# Mutating a nanobody against DNA-binding protein HU

The target is DNA-binding protein HU from Limosilactobacillus.

Target sequence: MKKKQDLVEIIAKQQEVTKKEANKIIDAFTNGVREILANKESISLAGFGKFVTEHKEEAQRVLGFTGELVTIPAHYVYKAKLSKAIVK

Starting nanobody, numbered sequentially along the chain: QVQLVESGGGLVQAGGSLRLSCTASGRTFIILSNAWFRQAPGKERDRVSAITVSSGKTWYHDSVKGRFTISRDNAKNTVYLQMNSLKPEDTAVYYCAAEVYDLDDDTPVKVYWGQGTQVTVSS

All structures and outcomes here come from computation, not from laboratory measurement.

## p.Ser33Trp, p.Ser54Val and p.Glu99Lys

The binder's Glu99, in CDR3, lies against target Leu63, Gly64 and Phe65 and hydrogen-bonds to the backbone of the latter two. Its Ser33 grazes target Leu63 and Phe65, and its Ser54 target Val70. What happens with p.Ser33Trp, p.Ser54Val and p.Glu99Lys?

Predicted binding is far weaker, with no reliable pose, so the starting design remains the parent sequence. Lysine cannot accept hydrogen bonds from backbone amides, a plausible cause, though tryptophan may also crowd the site.

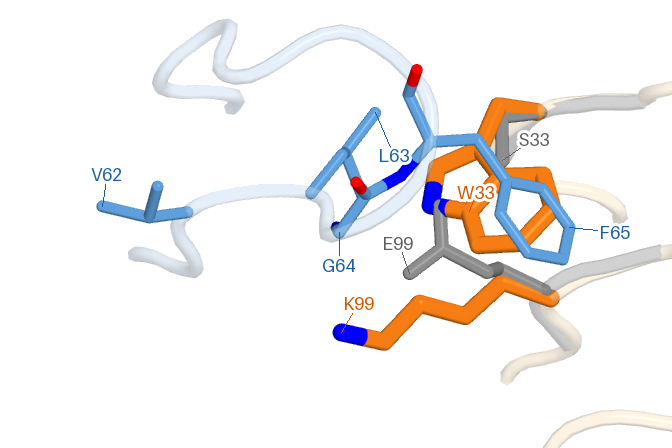
Mutations p.Glu99Lys and p.Ser33Trp are overlaid on the parent pose, with old side chains gray, new ones orange and target Val62 to Phe65 blue. Here and below, any dashes link polar atoms that lie close in one sampled model; the description keeps to bonds found in a majority of the models.

## p.Ser55Thr, p.Leu103Phe and p.Asp104Glu

Binder Ser55 hydrogen-bonds to target Glu68, Leu103 rests on target His75, and Asp104 skims target Val77, Tyr78 and Lys79. How do p.Ser55Thr, p.Leu103Phe and p.Asp104Glu fare?

The candidate scores about level with the parent sequence and is not kept. Thr55 and Phe103 preserve the old interactions, which probably explains the tie. Glu104 finds no lasting partner, while binder Tyr101 gains a hydrogen bond to target His75.

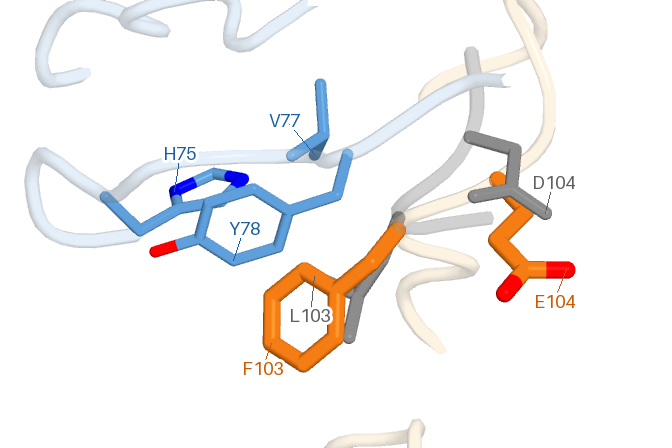
Mutations p.Leu103Phe and p.Asp104Glu appear with target His75, Val77 and Tyr78.

## p.Leu32Val

Leu32, in the binder's CDR1, nestles against target Leu63 and Ile72. What does p.Leu32Val do?

The modelled interface deteriorates, and the mutation is dropped. No dependable pose emerges, but valine may be too short to reach these hydrophobic side chains.

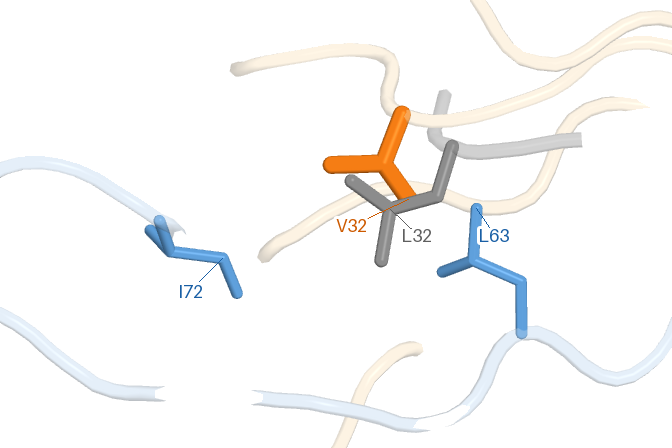
Mutation p.Leu32Val is shown beside target Leu63 and Ile72.

## p.Ala50Pro, p.Ile51Leu and p.Glu99Asp

Binder Ala50 meets target Phe65, Ile51 brushes target Thr66, and Glu99 bonds to the target loop's backbone. What follows from p.Ala50Pro, p.Ile51Leu and p.Glu99Asp?

This candidate is predicted to bind worse and is set aside. Its placement is uncertain; aspartate may fall short of the loop, or proline may distort the start of CDR2.

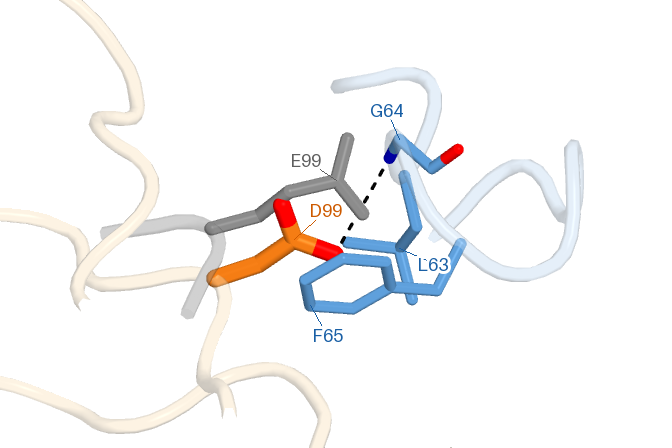
Mutation p.Glu99Asp is drawn with target Leu63, Gly64 and Phe65.

## p.Ser55Leu, p.Lys57Ile and p.Asp106His

The binder's Ser55 and Lys57 contact target Glu68, and its Asp106 forms a salt bridge with target Lys56. What is the effect of p.Ser55Leu, p.Lys57Ile and p.Asp106His?

Predicted affinity decreases sharply, so the parent sequence stays. There is no trustworthy pose, but hydrophobic side chains probably suit the target's carboxylate poorly, and histidine cannot replace the salt bridge.

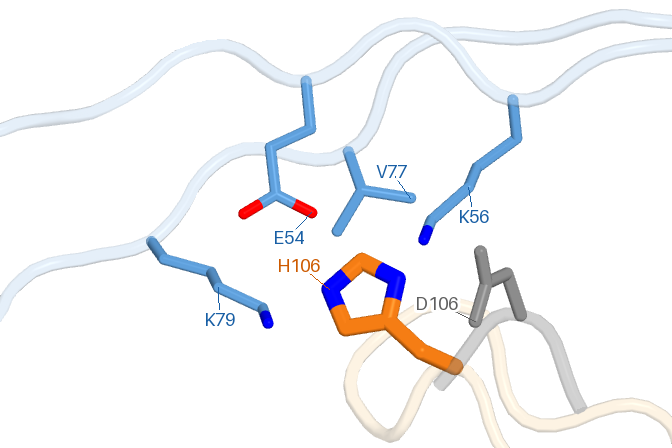
Mutation p.Asp106His appears with target Glu54, Lys56, Val77 and Lys79.

## p.Ile51Asn

Binder Ile51 makes glancing contact with target Thr66. How does the polar replacement p.Ile51Asn compare?

Predicted binding is essentially unchanged, and isoleucine stays. Asn51 has the same faint contact, suggesting that this side chain contributes little to the interface.

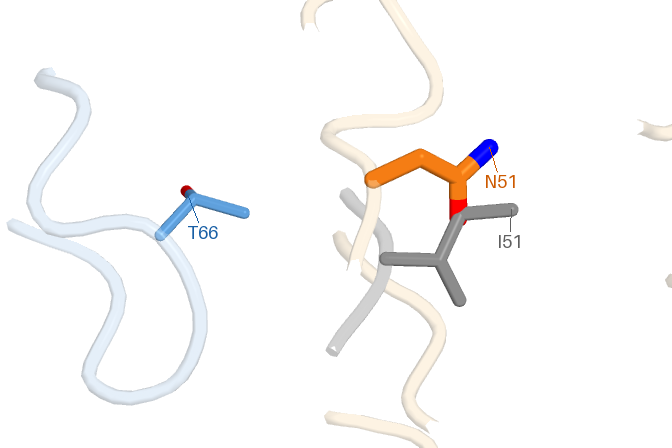
Mutation p.Ile51Asn is shown near target Thr66.

## p.Ala50Ile, p.Glu99Met and p.Tyr101Met

Binder Ala50 and Glu99 both meet target Phe65, while Tyr101 leans on target Ile72 and His75. Where do p.Ala50Ile, p.Glu99Met and p.Tyr101Met leave the candidate?

It scores below the parent sequence and is discarded. The binder cannot be placed with confidence. Losing glutamate's hydrogen bonds to the target backbone is one likely cost, inseparable here from the other mutations.

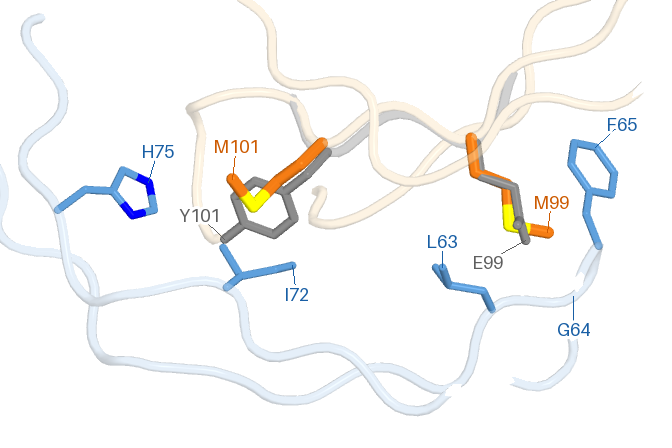
Mutations p.Glu99Met and p.Tyr101Met are overlaid on the parent pose beside target Leu63 to Phe65, Ile72 and His75.

## p.Ile51Tyr, p.Thr52Phe and p.Leu103Phe

Binder Thr52 touches target Leu63 and hydrogen-bonds to target Thr66 and Glu68. Ile51 grazes that same threonine, and Leu103 meets target His75. What comes of p.Ile51Tyr, p.Thr52Phe and p.Leu103Phe?

The modelled interface deteriorates greatly, leaving no clear pose, and nothing is kept. Phe52 is the likeliest cause, since it adds bulk and removes a bonding hydroxyl, although Tyr51 may contribute.

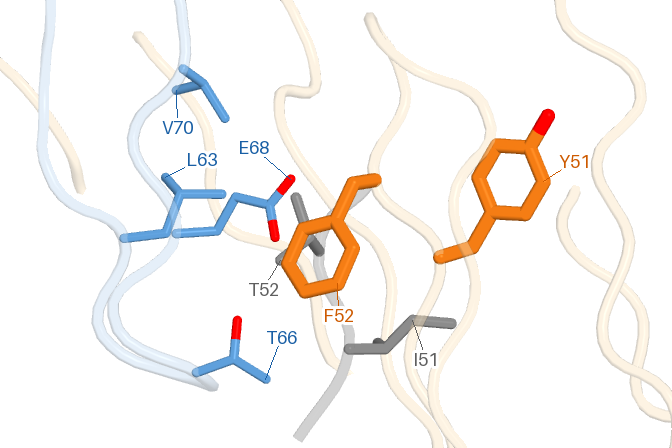
Mutations p.Thr52Phe and p.Ile51Tyr appear with target Leu63, Thr66, Glu68 and Val70.

## p.Ala97Val, p.Leu103Arg and p.Asp106Pro

Binder Ala97, Leu103 and Asp106 contact target Phe65, His75 and Lys56, respectively. What if they undergo p.Ala97Val, p.Leu103Arg and p.Asp106Pro?

Predicted binding is weaker, and the parent sequence stands. The pose is unresolved; valine might crowd the target's phenylalanine, or proline might constrain CDR3 unfavorably.

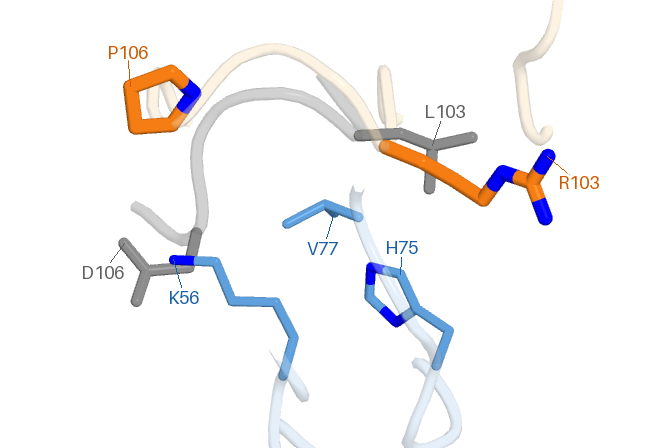
Mutations p.Leu103Arg and p.Asp106Pro are drawn with target Lys56, His75 and Val77.

## p.Ile51Leu

With binder Ile51 just reaching target Thr66, what does p.Ile51Leu do alone?

Predicted affinity hardly moves, and the mutation is not adopted. Leu51 keeps the marginal contact, so the earlier loss involving it probably traces to p.Ala50Pro, p.Glu99Asp or both.

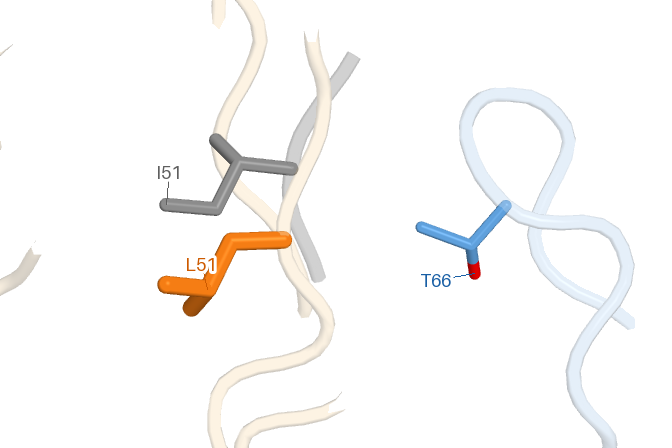
Mutation p.Ile51Leu is shown beside target Thr66.

## p.Leu103Arg

Binder Leu103 sits against target His75. How does p.Leu103Arg fare by itself?

The candidate roughly ties with the parent sequence, which is retained. Arg103 only skims target His75, Tyr76 and Val77. Leucine's packing thus seems dispensable, pointing to p.Ala97Val or p.Asp106Pro in the earlier combination.

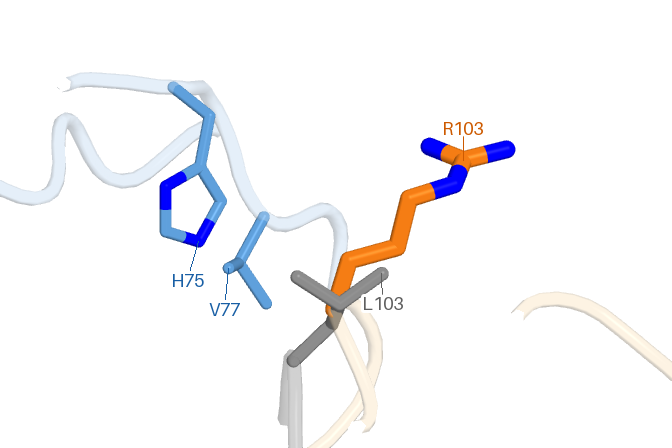
Mutation p.Leu103Arg appears with target His75 and Val77.

## p.Leu103Tyr, p.Asp104Phe and p.Asp106Gly

In the binder's CDR3, Leu103 meets target His75, Asp104 brushes target Val77 to Lys79, and Asp106 pairs with target Lys56. What results from p.Leu103Tyr, p.Asp104Phe and p.Asp106Gly?

The modelled interface improves, and this candidate becomes the parent sequence. Phe104 lies against target Tyr78, and their backbones hydrogen-bond. Tyr103 keeps the contact with target His75, to which binder Tyr101 gains a hydrogen bond. Gly106 gives up the salt bridge, and binder Leu32 loses target Ile72. The new hold on the target strand plausibly outweighs these losses, though no mutation is tested alone.

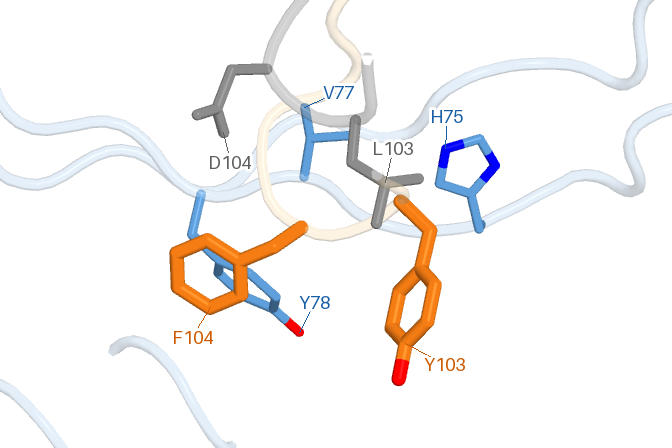
Mutations p.Leu103Tyr and p.Asp104Phe are shown with target His75, Val77 and Tyr78.

## p.Asp105Phe

Binder Asp105 lightly touches target Val77, Tyr78 and Lys79. What does p.Asp105Phe change?

Predicted affinity increases greatly, and the mutation is carried forward. Phe105 touches the same residues just as lightly, so the contacts do not explain the gain. Perhaps a nonpolar side chain is easier than a carboxylate to hold beside this strand.

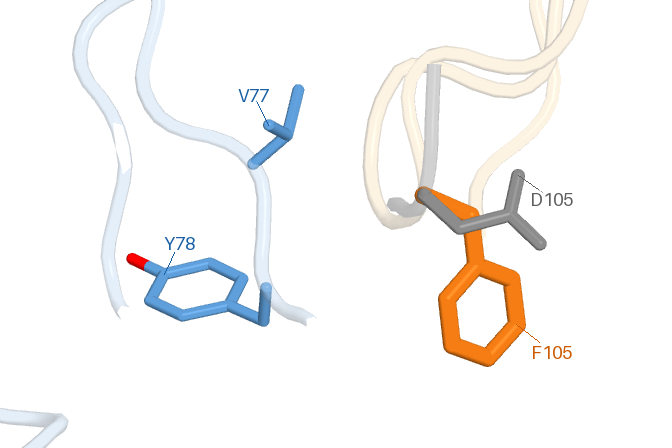
Mutation p.Asp105Phe is drawn beside target Val77 and Tyr78.

## p.Lys57Ser, p.Ala98Asp and p.Thr107Gly

Binder Lys57 rests against target Glu68, Ala98 grazes target Phe65, and Thr107 has no consistent partner. How does a candidate with p.Lys57Ser, p.Ala98Asp and p.Thr107Gly compare?

It is predicted to bind better, and all three mutations enter the parent sequence. Ser57 hydrogen-bonds to target Glu68, Asp98 stays peripheral, and Gly107 brushes target Arg61. Binder Arg47 also settles against target Phe65. The serine's bond may help, but the credit cannot be divided.

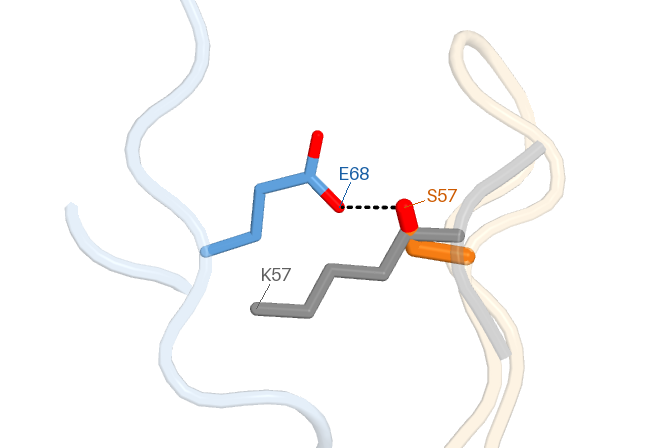
Mutation p.Lys57Ser appears with target Glu68.

## p.Ala50Gln, p.Ser57Asp and p.Tyr103Phe

Binder Ala50 touches target Phe65, Ser57 bonds to target Glu68, and Tyr103 now spans target Ile72, Pro73 and His75. What happens with p.Ala50Gln, p.Ser57Asp and p.Tyr103Phe?

The candidate scores below the parent sequence and is dropped. Asp57 puts a negative charge near target Glu68, probably repelling it. Gln50 contacts target Phe65 and Thr66, while binder Thr52 loses target Leu63 and its bond to Thr66, which suggests crowding. Phe103 no longer covers target Ile72.

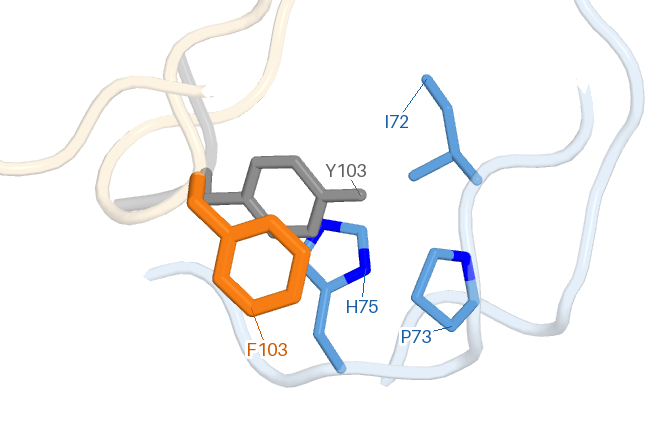
Mutation p.Tyr103Phe is shown with target Ile72, Pro73 and His75.

## p.Ser55Asn

Binder Ser55 hydrogen-bonds to target Glu68. What follows from p.Ser55Asn?

Predicted binding stays about the same, and serine is retained. Asn55 makes the equivalent bond, so either donor seems to serve. Binder Thr52 loses its own bond to that glutamate, while binder Ser57 gains packing against it.

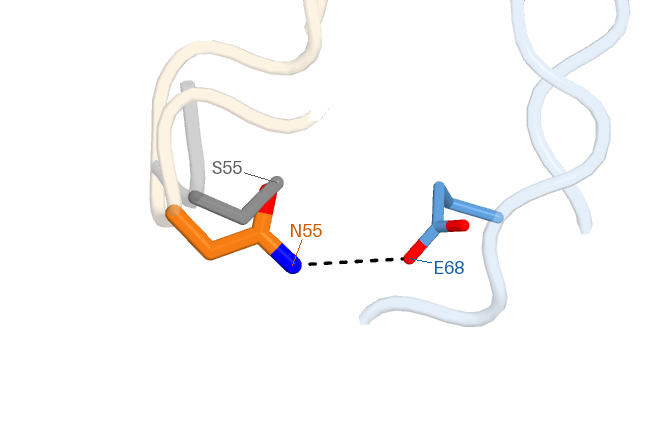
Mutation p.Ser55Asn is drawn beside target Glu68.

## p.Ser54Thr, p.Tyr103Leu and p.Gly107Tyr

Binder Tyr103 covers target Ile72, Pro73 and His75, while Ser54 and Gly107 skim target Val70 and Arg61, respectively. How do p.Ser54Thr, p.Tyr103Leu and p.Gly107Tyr fare?

Predicted affinity decreases, so none is kept. Leu103 retains only target His75, Tyr107 makes no stable contact, and Thr54 stays marginal. Losing the ring's broad coverage may matter, as may losing glycine's flexibility.

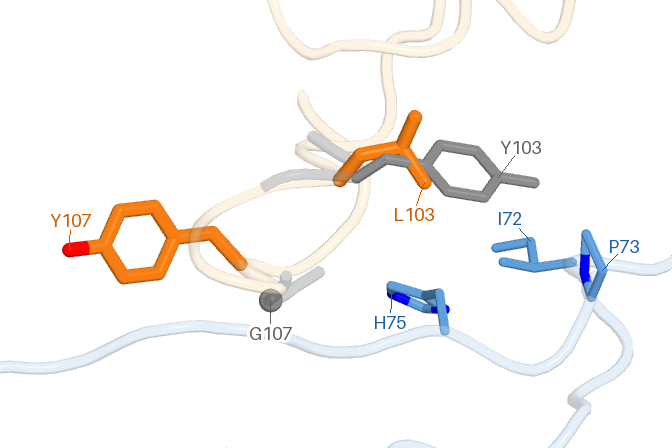
Mutations p.Tyr103Leu and p.Gly107Tyr appear with target Ile72, Pro73 and His75.

## p.Thr52Lys, p.Ala97Arg and p.Tyr101Asn

Binder Thr52 bonds to target Thr66 and Glu68, Ala97 adjoins target Phe65, and Tyr101 engages target Ile72 and His75. What do p.Thr52Lys, p.Ala97Arg and p.Tyr101Asn do?

The candidate is predicted to bind far worse and is discarded. No reliable pose is found. Long, charged side chains probably fit badly where small ones meet the target loop, and asparagine lacks tyrosine's packing surface.

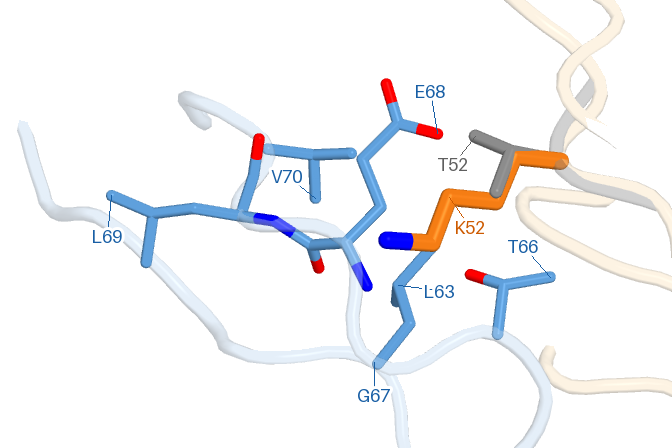
Mutation p.Thr52Lys is overlaid on the parent pose near target Leu63 and Thr66 to Val70.

## p.Ser54Thr, p.Glu99Asp and p.Val109Asn

Binder Ser54 grazes target Val70, Glu99 bonds to the backbone of target Gly64 and Phe65, and Val109 leans on target Arg61. What comes of p.Ser54Thr, p.Glu99Asp and p.Val109Asn?

The modelled interface deteriorates, and the parent sequence stands. Asp99 still touches target Phe65 but loses the backbone bonds and the packing against target Leu63 and Gly64. Its shorter reach is the likely cost, which new hydrogen bonds from binder Asn109 and Gly107 to target Arg61 apparently do not offset.

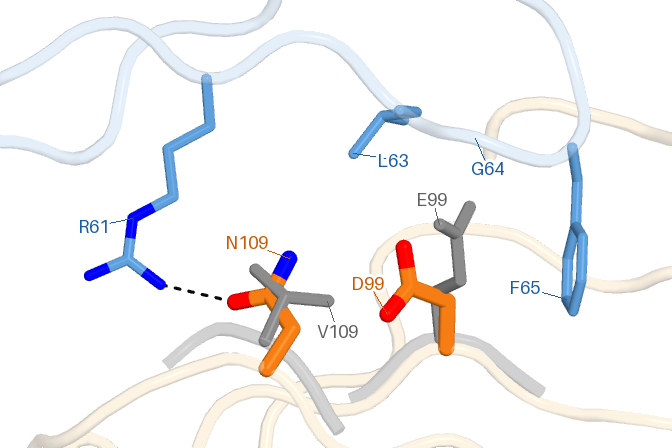
Mutations p.Glu99Asp and p.Val109Asn are shown with target Arg61 and Leu63 to Phe65.

## What does this target want from a binder?

The best design overall carries p.Lys57Ser, p.Ala98Asp, p.Leu103Tyr, p.Asp104Phe, p.Asp105Phe, p.Asp106Gly and p.Thr107Gly. It is predicted to bind far better than the starting nanobody, with a confidently modelled interface.

Final sequence: QVQLVESGGGLVQAGGSLRLSCTASGRTFIILSNAWFRQAPGKERDRVSAITVSSGSTWYHDSVKGRFTISRDNAKNTVYLQMNSLKPEDTAVYYCADEVYDYFFGGPVKVYWGQGTQVTVSS

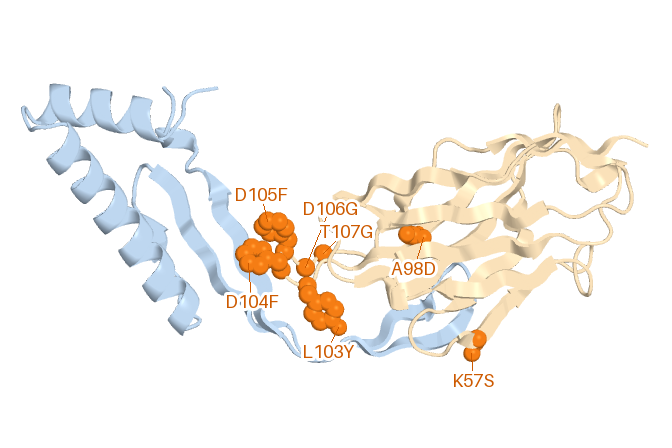
The whole final complex shows the target in pale blue, the binder in pale orange and side chains that differ from the start as orange spheres.

The predictions favor a snug pocket for target Phe65, lined by binder Ser33, Ala35, Phe37, Arg47, Ala50, Ala97 and Val111, with Glu99 long enough to hydrogen-bond to the target loop's backbone. Nearby, they favor binder Leu32 against target Leu63, and compact, neutral hydrogen-bond donors at binder positions 52, 55 and 57 around target Glu68.

In CDR3, they favor aromatic residues: Tyr101 and Tyr103 over target Ile72 and His75, Phe104 against target Tyr78, and Phe105, the only gain traced to a single mutation. The starting salt bridge to target Lys56 appears expendable, and binder position 51 tolerates asparagine or leucine.

The predictions argue against shortening binder Leu32. On the less direct evidence of combined mutations, they also disfavor replacing the binder's Glu99 or Tyr101, enlarging its residues 50, 52 or 97, and presenting hydrophobic or acidic side chains to target Glu68.